# Side-chain recognition between an antibody Fv and a dynein light chain

The target was a dynein light chain from Ochrophyta: MAEESTSEEKEVSRKVCLHRVEVPVAIKDAAILAADAAMDKYSTEKDVATDLKRIFDVAYGGTWHCVVGANYGSSITHQTTSLLFFQLDQAHVLIFCSDTPSKC

The starting Fv, numbered sequentially along each chain, was: VH: EVQLQQSGPELEKPGASVKISCKASGYISRKDVFNWVKQSNGKSLEWIGNIILILNTISYNQKFKGRATLTVDKSSSTAYMQLKSLTSEDSAVYYCARLILGLDDRFYWGQGTTLTVSS VL: DIQMTQSPASLSASVGETVTITCRASKNINDYLAWYQQKQGKSPQLLVYNADDLAEGVPSRFSGSGSGTQFSLKINSLQPEDFGSYYCQHGYGGSLTFGGGTKLEIK

Here is the predicted structure of the unmutated complex.
């Protein structure tokens, strides 16, 4: 993260590839920005995933889950309109809700 | 160190409006959530509303919807709560509270602003 | 909406005793529960966040526990400065919900 101005919000610096977008656009945009920022701040995929999960749980309600990694398979069941799968550079980010979100 | 500094006490008449400020230390980021809370008679805490910056949303407790307006000025690192159509039941201490979302949630309270509404 | 039921509403104890305050959520809130201390005339001060994580500078005689719907704040070896009001709070789902508070008084 840039040290001289840690309070400045920045554009997404990583290359974004969308794979599955089954959330409203506002949630997709927020997730991408939050993921890019988390990857700047944290060095492990676990901490990035935890940061994102907590943001989604608190902001949207329900029970959210997040998986971050370079390569993995997944088979999950999720609530309607609560799945997001995208890539930032080499990192694949899967976010989904197993319970109904209160805000979306 | 002072994390949130609120504006001073307010004395108003019924029907007036008030705007309370809450200056945050440091910069405001998209992980910030600013909440406003009313405390009557030093007892119950009642949520007024919040601004969630990562969502760019403002939400209100139904009791205050239409009367309360929440804003954030990032350039001054200041959150505001305006309350209009005041009644004596609005006499209370009003707090801003800053939640920084993420791995370790951090939650800070301002010192409170006393509002007295009397004829 | 989530309801937070805090008990007891008031509690009298002597210095050196151990006390426990409980908070129950009307539905699962995982570990997204905080505990606050409020001394008369002051703003609430964070004691515990994420159910069991002590805030910076909080003495180790305070401990939080629980997850899901049942949560507790325990104060071991009560000190004179611990008297005041205590609140649980949940911010799950984009709004804040507070327990009704517990007034802890010296016996």

All structures and binding effects described here are model predictions, not experimental findings.

## CDR-H1 and the CDR-L3 backbone

The first trial made the replacement VH Tyr27Phe, removing the hydroxyl from a CDR-H1 residue with no steady target contact. The variant was predicted to bind about as tightly as the starting Fv, which remained the working design. Phe27 also stayed clear of the target, so the hydroxyl probably had little to contribute.

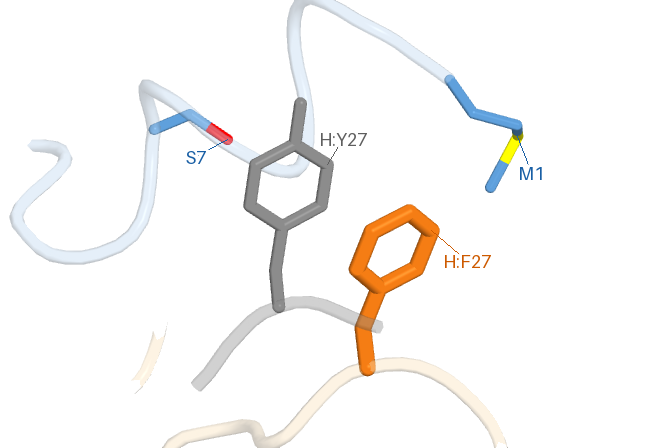
VH Tyr27Phe with target Met1 and Ser7, showing the old side chain in gray, the new one in orange and target residues in blue. Here and below, any dashes link polar atoms that lie close in one sampled model; only those that persist from model to model count as bonds in the text.

VL Gly93Leu added a side chain to a CDR-L3 glycine whose backbone hydrogen-bonded to that of target Val58. It was likely a large setback and was not kept. The variant had no reliably modelled binding pose. Backbone pairing brings two chains close together, and leucine may have been too bulky or unable to adopt the glycine's conformation.

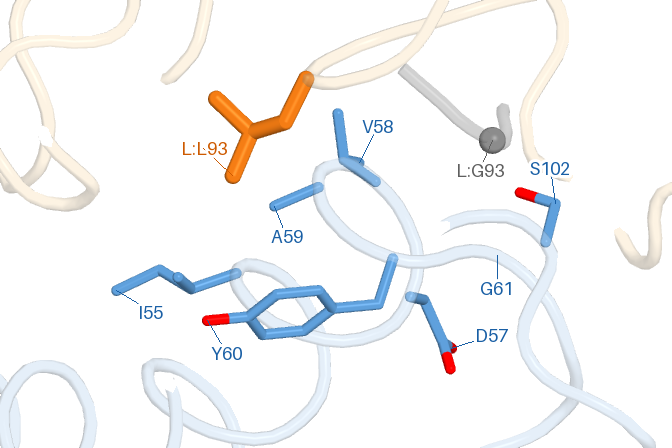
VL Gly93Leu, overlaid on the earlier pose, with target Asp57, Val58, Ala59 and Tyr60.

## CDR-H3 and the flanking loops

Next came VH Leu101Met/VH Leu103Asn/VL Asp31Glu. In CDR-H3, Leu101 lay against target Ile55 and Val58, while Leu103 rested on target Tyr42, Asp47 and Thr50 and made a backbone hydrogen bond to target Asp51. VL Asp31 only grazed target Arg54. Predicted binding was far weaker than that of the working design, and the set was dropped. No dependable pose emerged. Trading a packed leucine for polar asparagine was a plausible cause, but its effect could not be separated from the others.

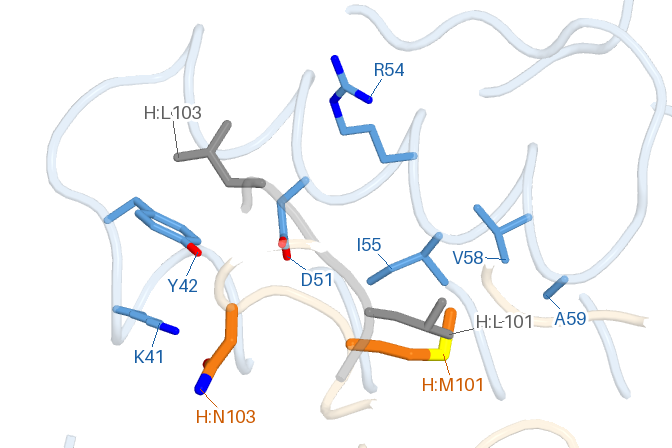
VH Leu103Asn and VH Leu101Met, overlaid on the earlier pose, with target Tyr42, Asp51, Ile55 and Val58.

VH Ser59Ala changed a CDR-H2 serine that had no consistent partner on the target. Of the variant and the working design, neither was predicted to be the better binder, so serine stayed. Alanine made no steady contact either, suggesting that the hydroxyl mattered little in this setting.

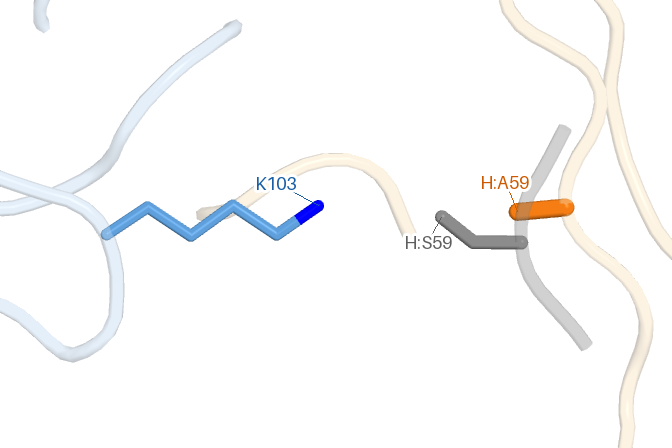
VH Ser59Ala with target Lys103.

## The light-chain tyrosines and CDR-H1

The following trial combined VH Tyr27Asn/VH Arg30Lys/VL Tyr32Gln. VH Tyr27 was free of the target, and VH Arg30 brushed target Lys10 and Leu33. VL Tyr32 lay across target Arg54, Asp57 and Val58 and hydrogen-bonded to Asp57. The predicted binding outlook was strongly negative, and the working design stood. The variant could not be placed on the target with confidence. Glutamine can hydrogen-bond but lacks a broad aromatic face, which made the loss of Tyr32 the likeliest explanation, though it was not tested alone.

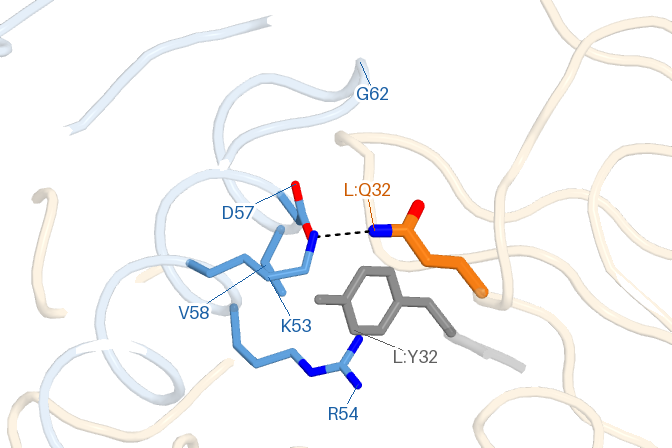
VL Tyr32Gln with target Arg54, Asp57 and Val58.

VL Tyr92Ile replaced a ring that contacted target Asp57, Gly61 and Gly62 and hydrogen-bonded to the Gly62 backbone. The variant was expected to bind about as tightly as the working design and was not adopted. Ile92 retained only the packing against Gly61. Modest nonpolar cover of this target loop apparently sufficed, even without the hydrogen bond.

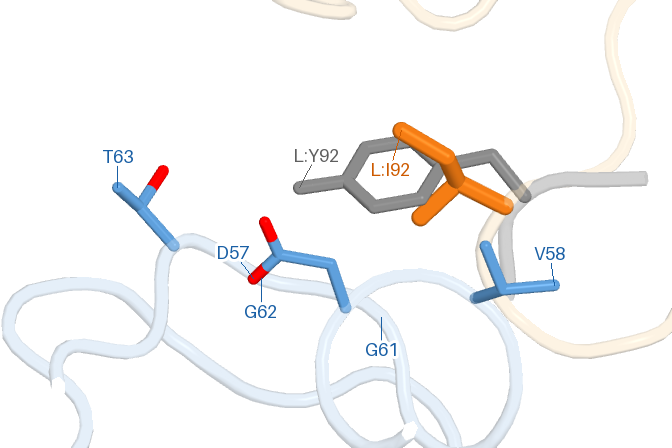
VL Tyr92Ile with target Asp57, Gly61 and Gly62.

VH Arg30Thr shortened and neutralized the residue that skimmed target Lys10 and Leu33. For predicted binding it was a wash, and arginine remained. Thr30 had no steady contact, while a salt bridge appeared between VH Lys74 and target Glu8. These peripheral interactions seemed either to count for little or to offset one another.

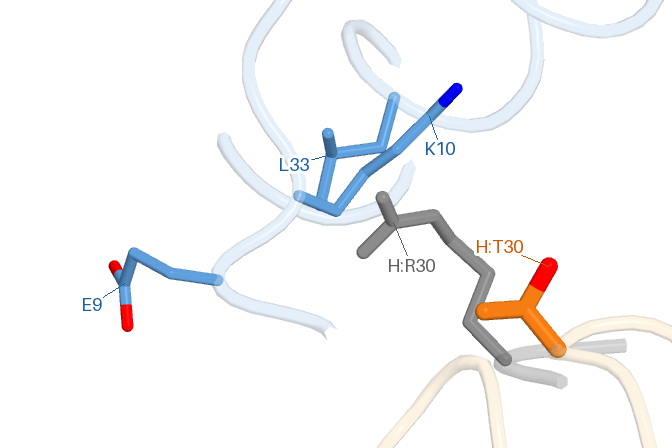
VH Arg30Thr with target Glu9, Lys10 and Leu33.

VH Gly102Ala/VL Tyr32Phe/VL Tyr92Phe added a methyl group and removed two hydroxyls. VH Gly102 lightly touched target Asp51, Arg54 and Ile55, while VL Tyr32 and Tyr92 hydrogen-bonded to target Asp57 and Gly62, respectively. The variant was computed to bind far less strongly than the working design and was set aside. It gave no trustworthy pose. Since isoleucine had been tolerated at VL 92, suspicion fell more on the lost Tyr32 hydroxyl or on crowding by VH Ala102.

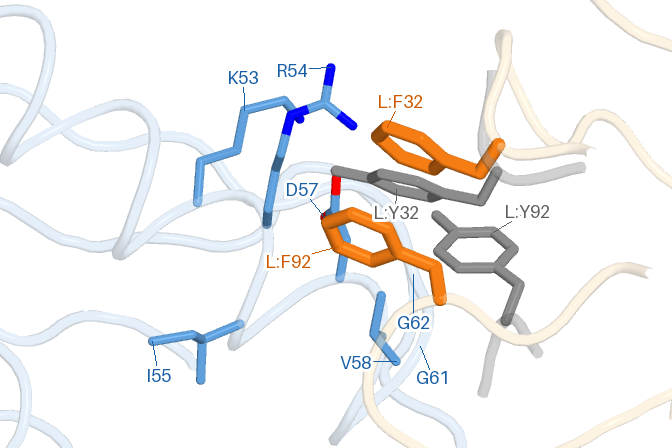
VL Tyr92Phe and VL Tyr32Phe, overlaid on the earlier pose, with target Arg54, Asp57, Val58 and Gly62.

VH Tyr27Leu put an aliphatic side chain in place of the unengaged CDR-H1 ring. The predictions favored neither this variant nor the working design, which was retained. Leu27 made no lasting contact, although VH Ile54 gained one with target Ala30. Like phenylalanine before it, leucine suggested that this position had little role in recognition.

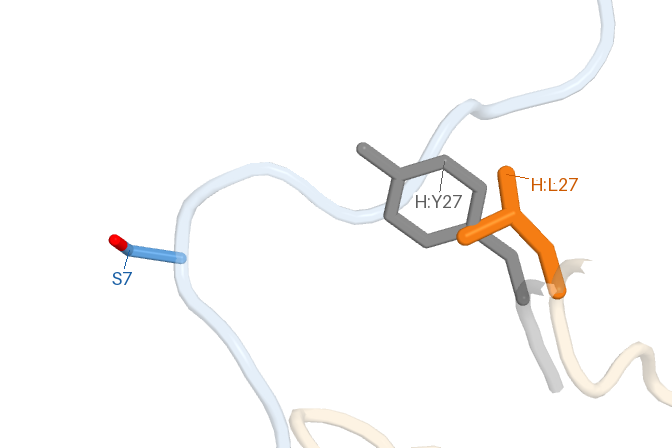
VH Tyr27Leu with target Ser7.

## The CDR-H3 tip and target Arg54

VH Leu103Tyr enlarged the residue seated against target Tyr42, Asp47 and Thr50, whose backbone bonded to target Asp51. The outlook for predicted binding was negative, and leucine was kept. The pose shifted, leaving Tyr103 with only a glancing contact to target Lys41. VH Leu99 now met target Val58, and VH Lys31 was no longer near the like charge of Lys41, but these changes evidently did not compensate. The ring was probably too large for the leucine's site.

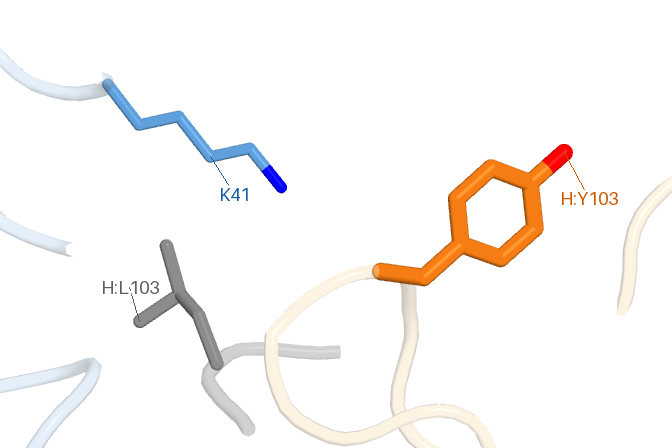
VH Leu103Tyr with target Lys41, the old binder overlaid on the new pose.

VH Leu103Ile/VH Arg106Leu/VL Asn50Glu revisited that site and altered two polar neighbors. VH Arg106 sat near the like charge of target Lys41, and VL Asn50 hydrogen-bonded to target Arg54. The variant was predicted to bind about as tightly as the working design, which stayed unchanged. Ile103 packed against target Tyr42, Asp47, Thr50 and Asp51 but lacked the backbone hydrogen bond. VH Leu106 made no steady contact, and VL Glu50 formed a salt bridge with Arg54. Better charge matching may have balanced the lost bond, or each change may have been minor.

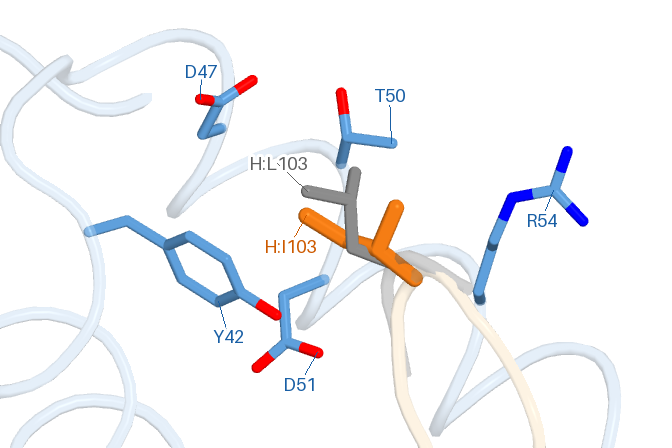
VH Leu103Ile with target Tyr42, Asp47, Thr50 and Asp51.

VH Leu103Gln/VL Tyr32Val/VL Asn50Asp changed the leucine beside target Tyr42, the ring spanning target Arg54, Asp57 and Val58, and the asparagine bonded to Arg54. The combination was likely a severe setback and was not carried forward. No pose could be assigned with confidence. A polar side chain at VH 103 and a small one at VL 32 could each have removed important packing, but the trial did not distinguish them or clear VL Asp50.

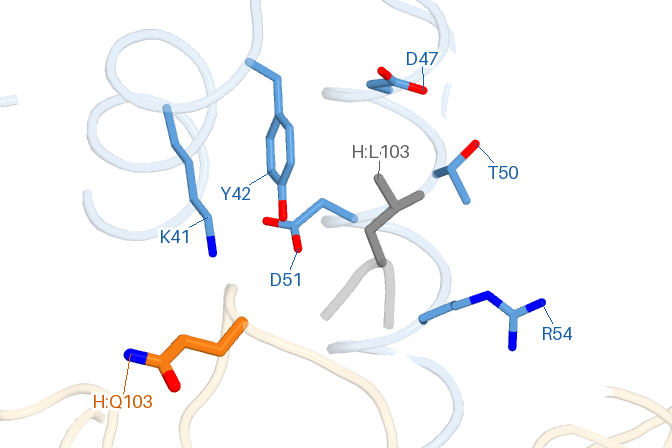
VH Leu103Gln, overlaid on the earlier pose, with target Tyr42, Asp47, Thr50 and Asp51.

## Around target Val58 and Ala59

VL Gly91Phe placed a ring on a CDR-L3 glycine that made only marginal contact with target Val58. The variant was computed to bind more strongly and became the working design. Phe91 packed against Val58, and VL Gly93 gained a hydrogen bond from its backbone to that of target Asp57. The ring probably filled unused space beside the nonpolar valine and may have steadied the loop for backbone pairing.

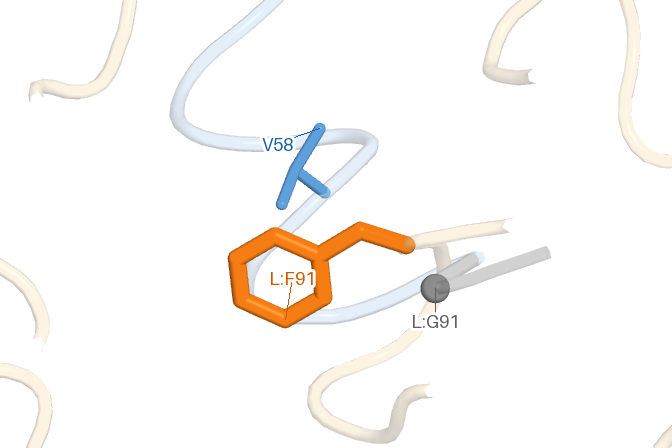
VL Gly91Phe with target Val58.

VH Ile54Leu/VH Leu55Ile/VH Ser59Ala was then made in CDR-H2. In the updated working design, Ile54 contacted target Leu33 and Ala34, Leu55 rested on target Ala59 and Tyr60, and Ser59 hydrogen-bonded to target Lys103. Of the two designs, the better predicted binder was the variant, and all three replacements were carried forward. Leu54 packed against target Ala30 instead, Ile55 kept the contacts with target Ala59 and Tyr60, and VH Ala59 only grazed Lys103. Different branching may have improved the nonpolar fit, but the contacts did not clearly explain the gain, and no single replacement could be credited.

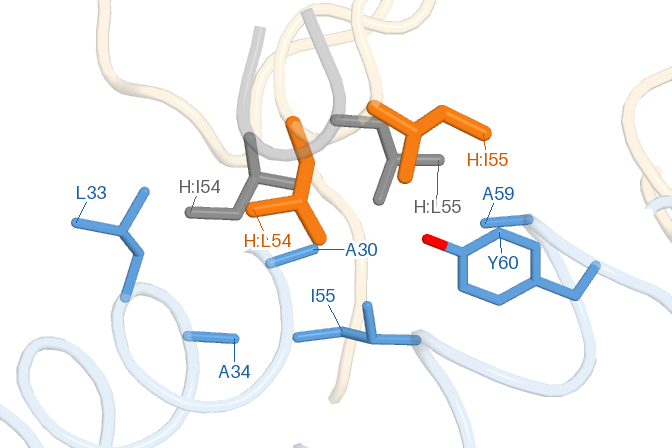
VH Leu55Ile and VH Ile54Leu with target Ala30, Leu33, Ala34, Ala59 and Tyr60.

## The CDR-L3 turn and the CDR-H1 edge

VL Gly94Pro constrained a glycine that shared a backbone hydrogen bond with target Val58. The predicted binding outlook was neutral, and glycine was retained. Proline, which has no backbone NH, lost that bond and lightly touched target Val58 through Gly61. VH Ile52 took over from VH Ile55 against target Ala59, and VH Asp105 gained a salt bridge to target Arg54. These adjustments may have offset the loss.

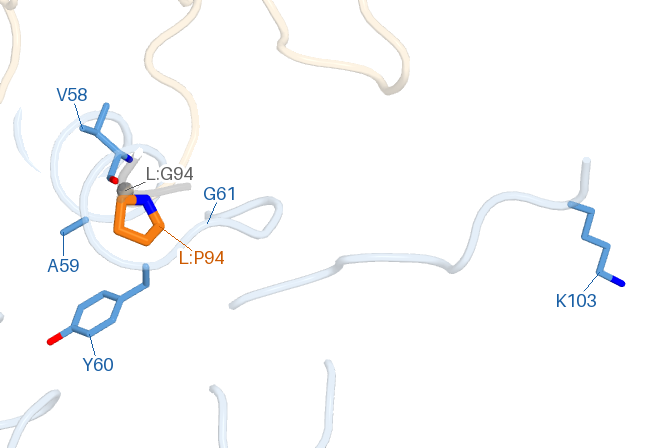
VL Gly94Pro with target Val58, Ala59, Tyr60 and Gly61.

VH Ser29Tyr enlarged a CDR-H1 residue without a steady target contact. The variant was expected to bind about as tightly as the working design and was not kept. Tyr29 found no stable partner either, so the added surface presumably went unused.

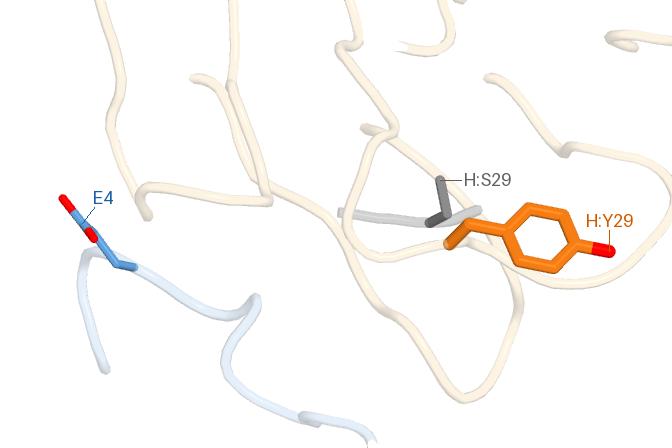
VH Ser29Tyr with target Glu4.

## The interface as a whole

The best design carried VL Gly91Phe and VH Ile54Leu/VH Leu55Ile/VH Ser59Ala. It had a confidently modelled interface and was predicted to bind far better than the starting Fv.

Its sequence was: VH: EVQLQQSGPELEKPGASVKISCKASGYISRKDVFNWVKQSNGKSLEWIGNIILLINTIAYNQKFKGRATLTVDKSSSTAYMQLKSLTSEDSAVYYCARLILGLDDRFYWGQGTTLTVSS VL: DIQMTQSPASLSASVGETVTITCRASKNINDYLAWYQQKQGKSPQLLVYNADDLAEGVPSRFSGSGSGTQFSLKINSLQPEDFGSYYCQHFYGGSLTFGGGTKLEIK

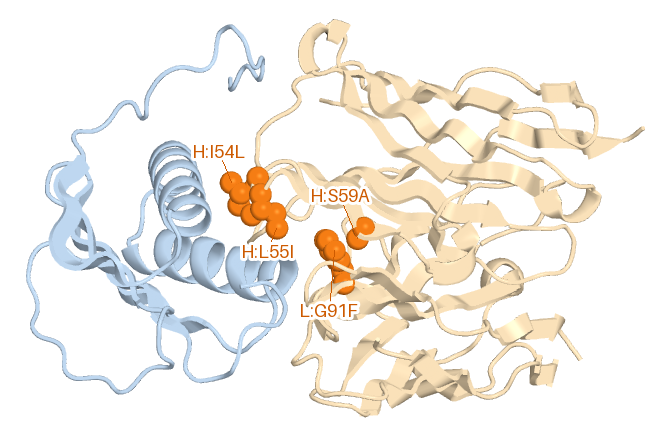
The whole final complex, with the target in pale blue, the binder in pale orange and side chains that differ from the start as orange spheres.

The predictions favored close nonpolar cover of the target helix running from Asp47 to Tyr60, especially at Val58. VL Phe91, VL Tyr32 and VH Leu101 all met that valine, and the backbones of VL Gly93 and Gly94 hydrogen-bonded to it. A medium-sized aliphatic side chain suited VH 103, beside target Tyr42 and Thr50. Branched aliphatic residues at VH 54 and 55 covered target Ala30, Ala59 and Tyr60.

Complementary polar groups surrounded this packing. VH Lys31 paired with target Asp51, VH Asp104 with target Lys41, and VL Asp31 and Asn50 with target Arg54, although none was tested alone. VL Tyr32 supplied both a ring and a hydrogen bond to target Asp57.

The predictions argued against bulk at VL 93 or an aromatic ring at VH 103. They also cautioned against polar residues at VH 103 and against replacing VL Tyr32, though those changes were seen only in combinations. VL 92 and 94 tolerated isoleucine and proline, respectively, while single replacements at VH 27, 29 and 30 offered no predicted gain.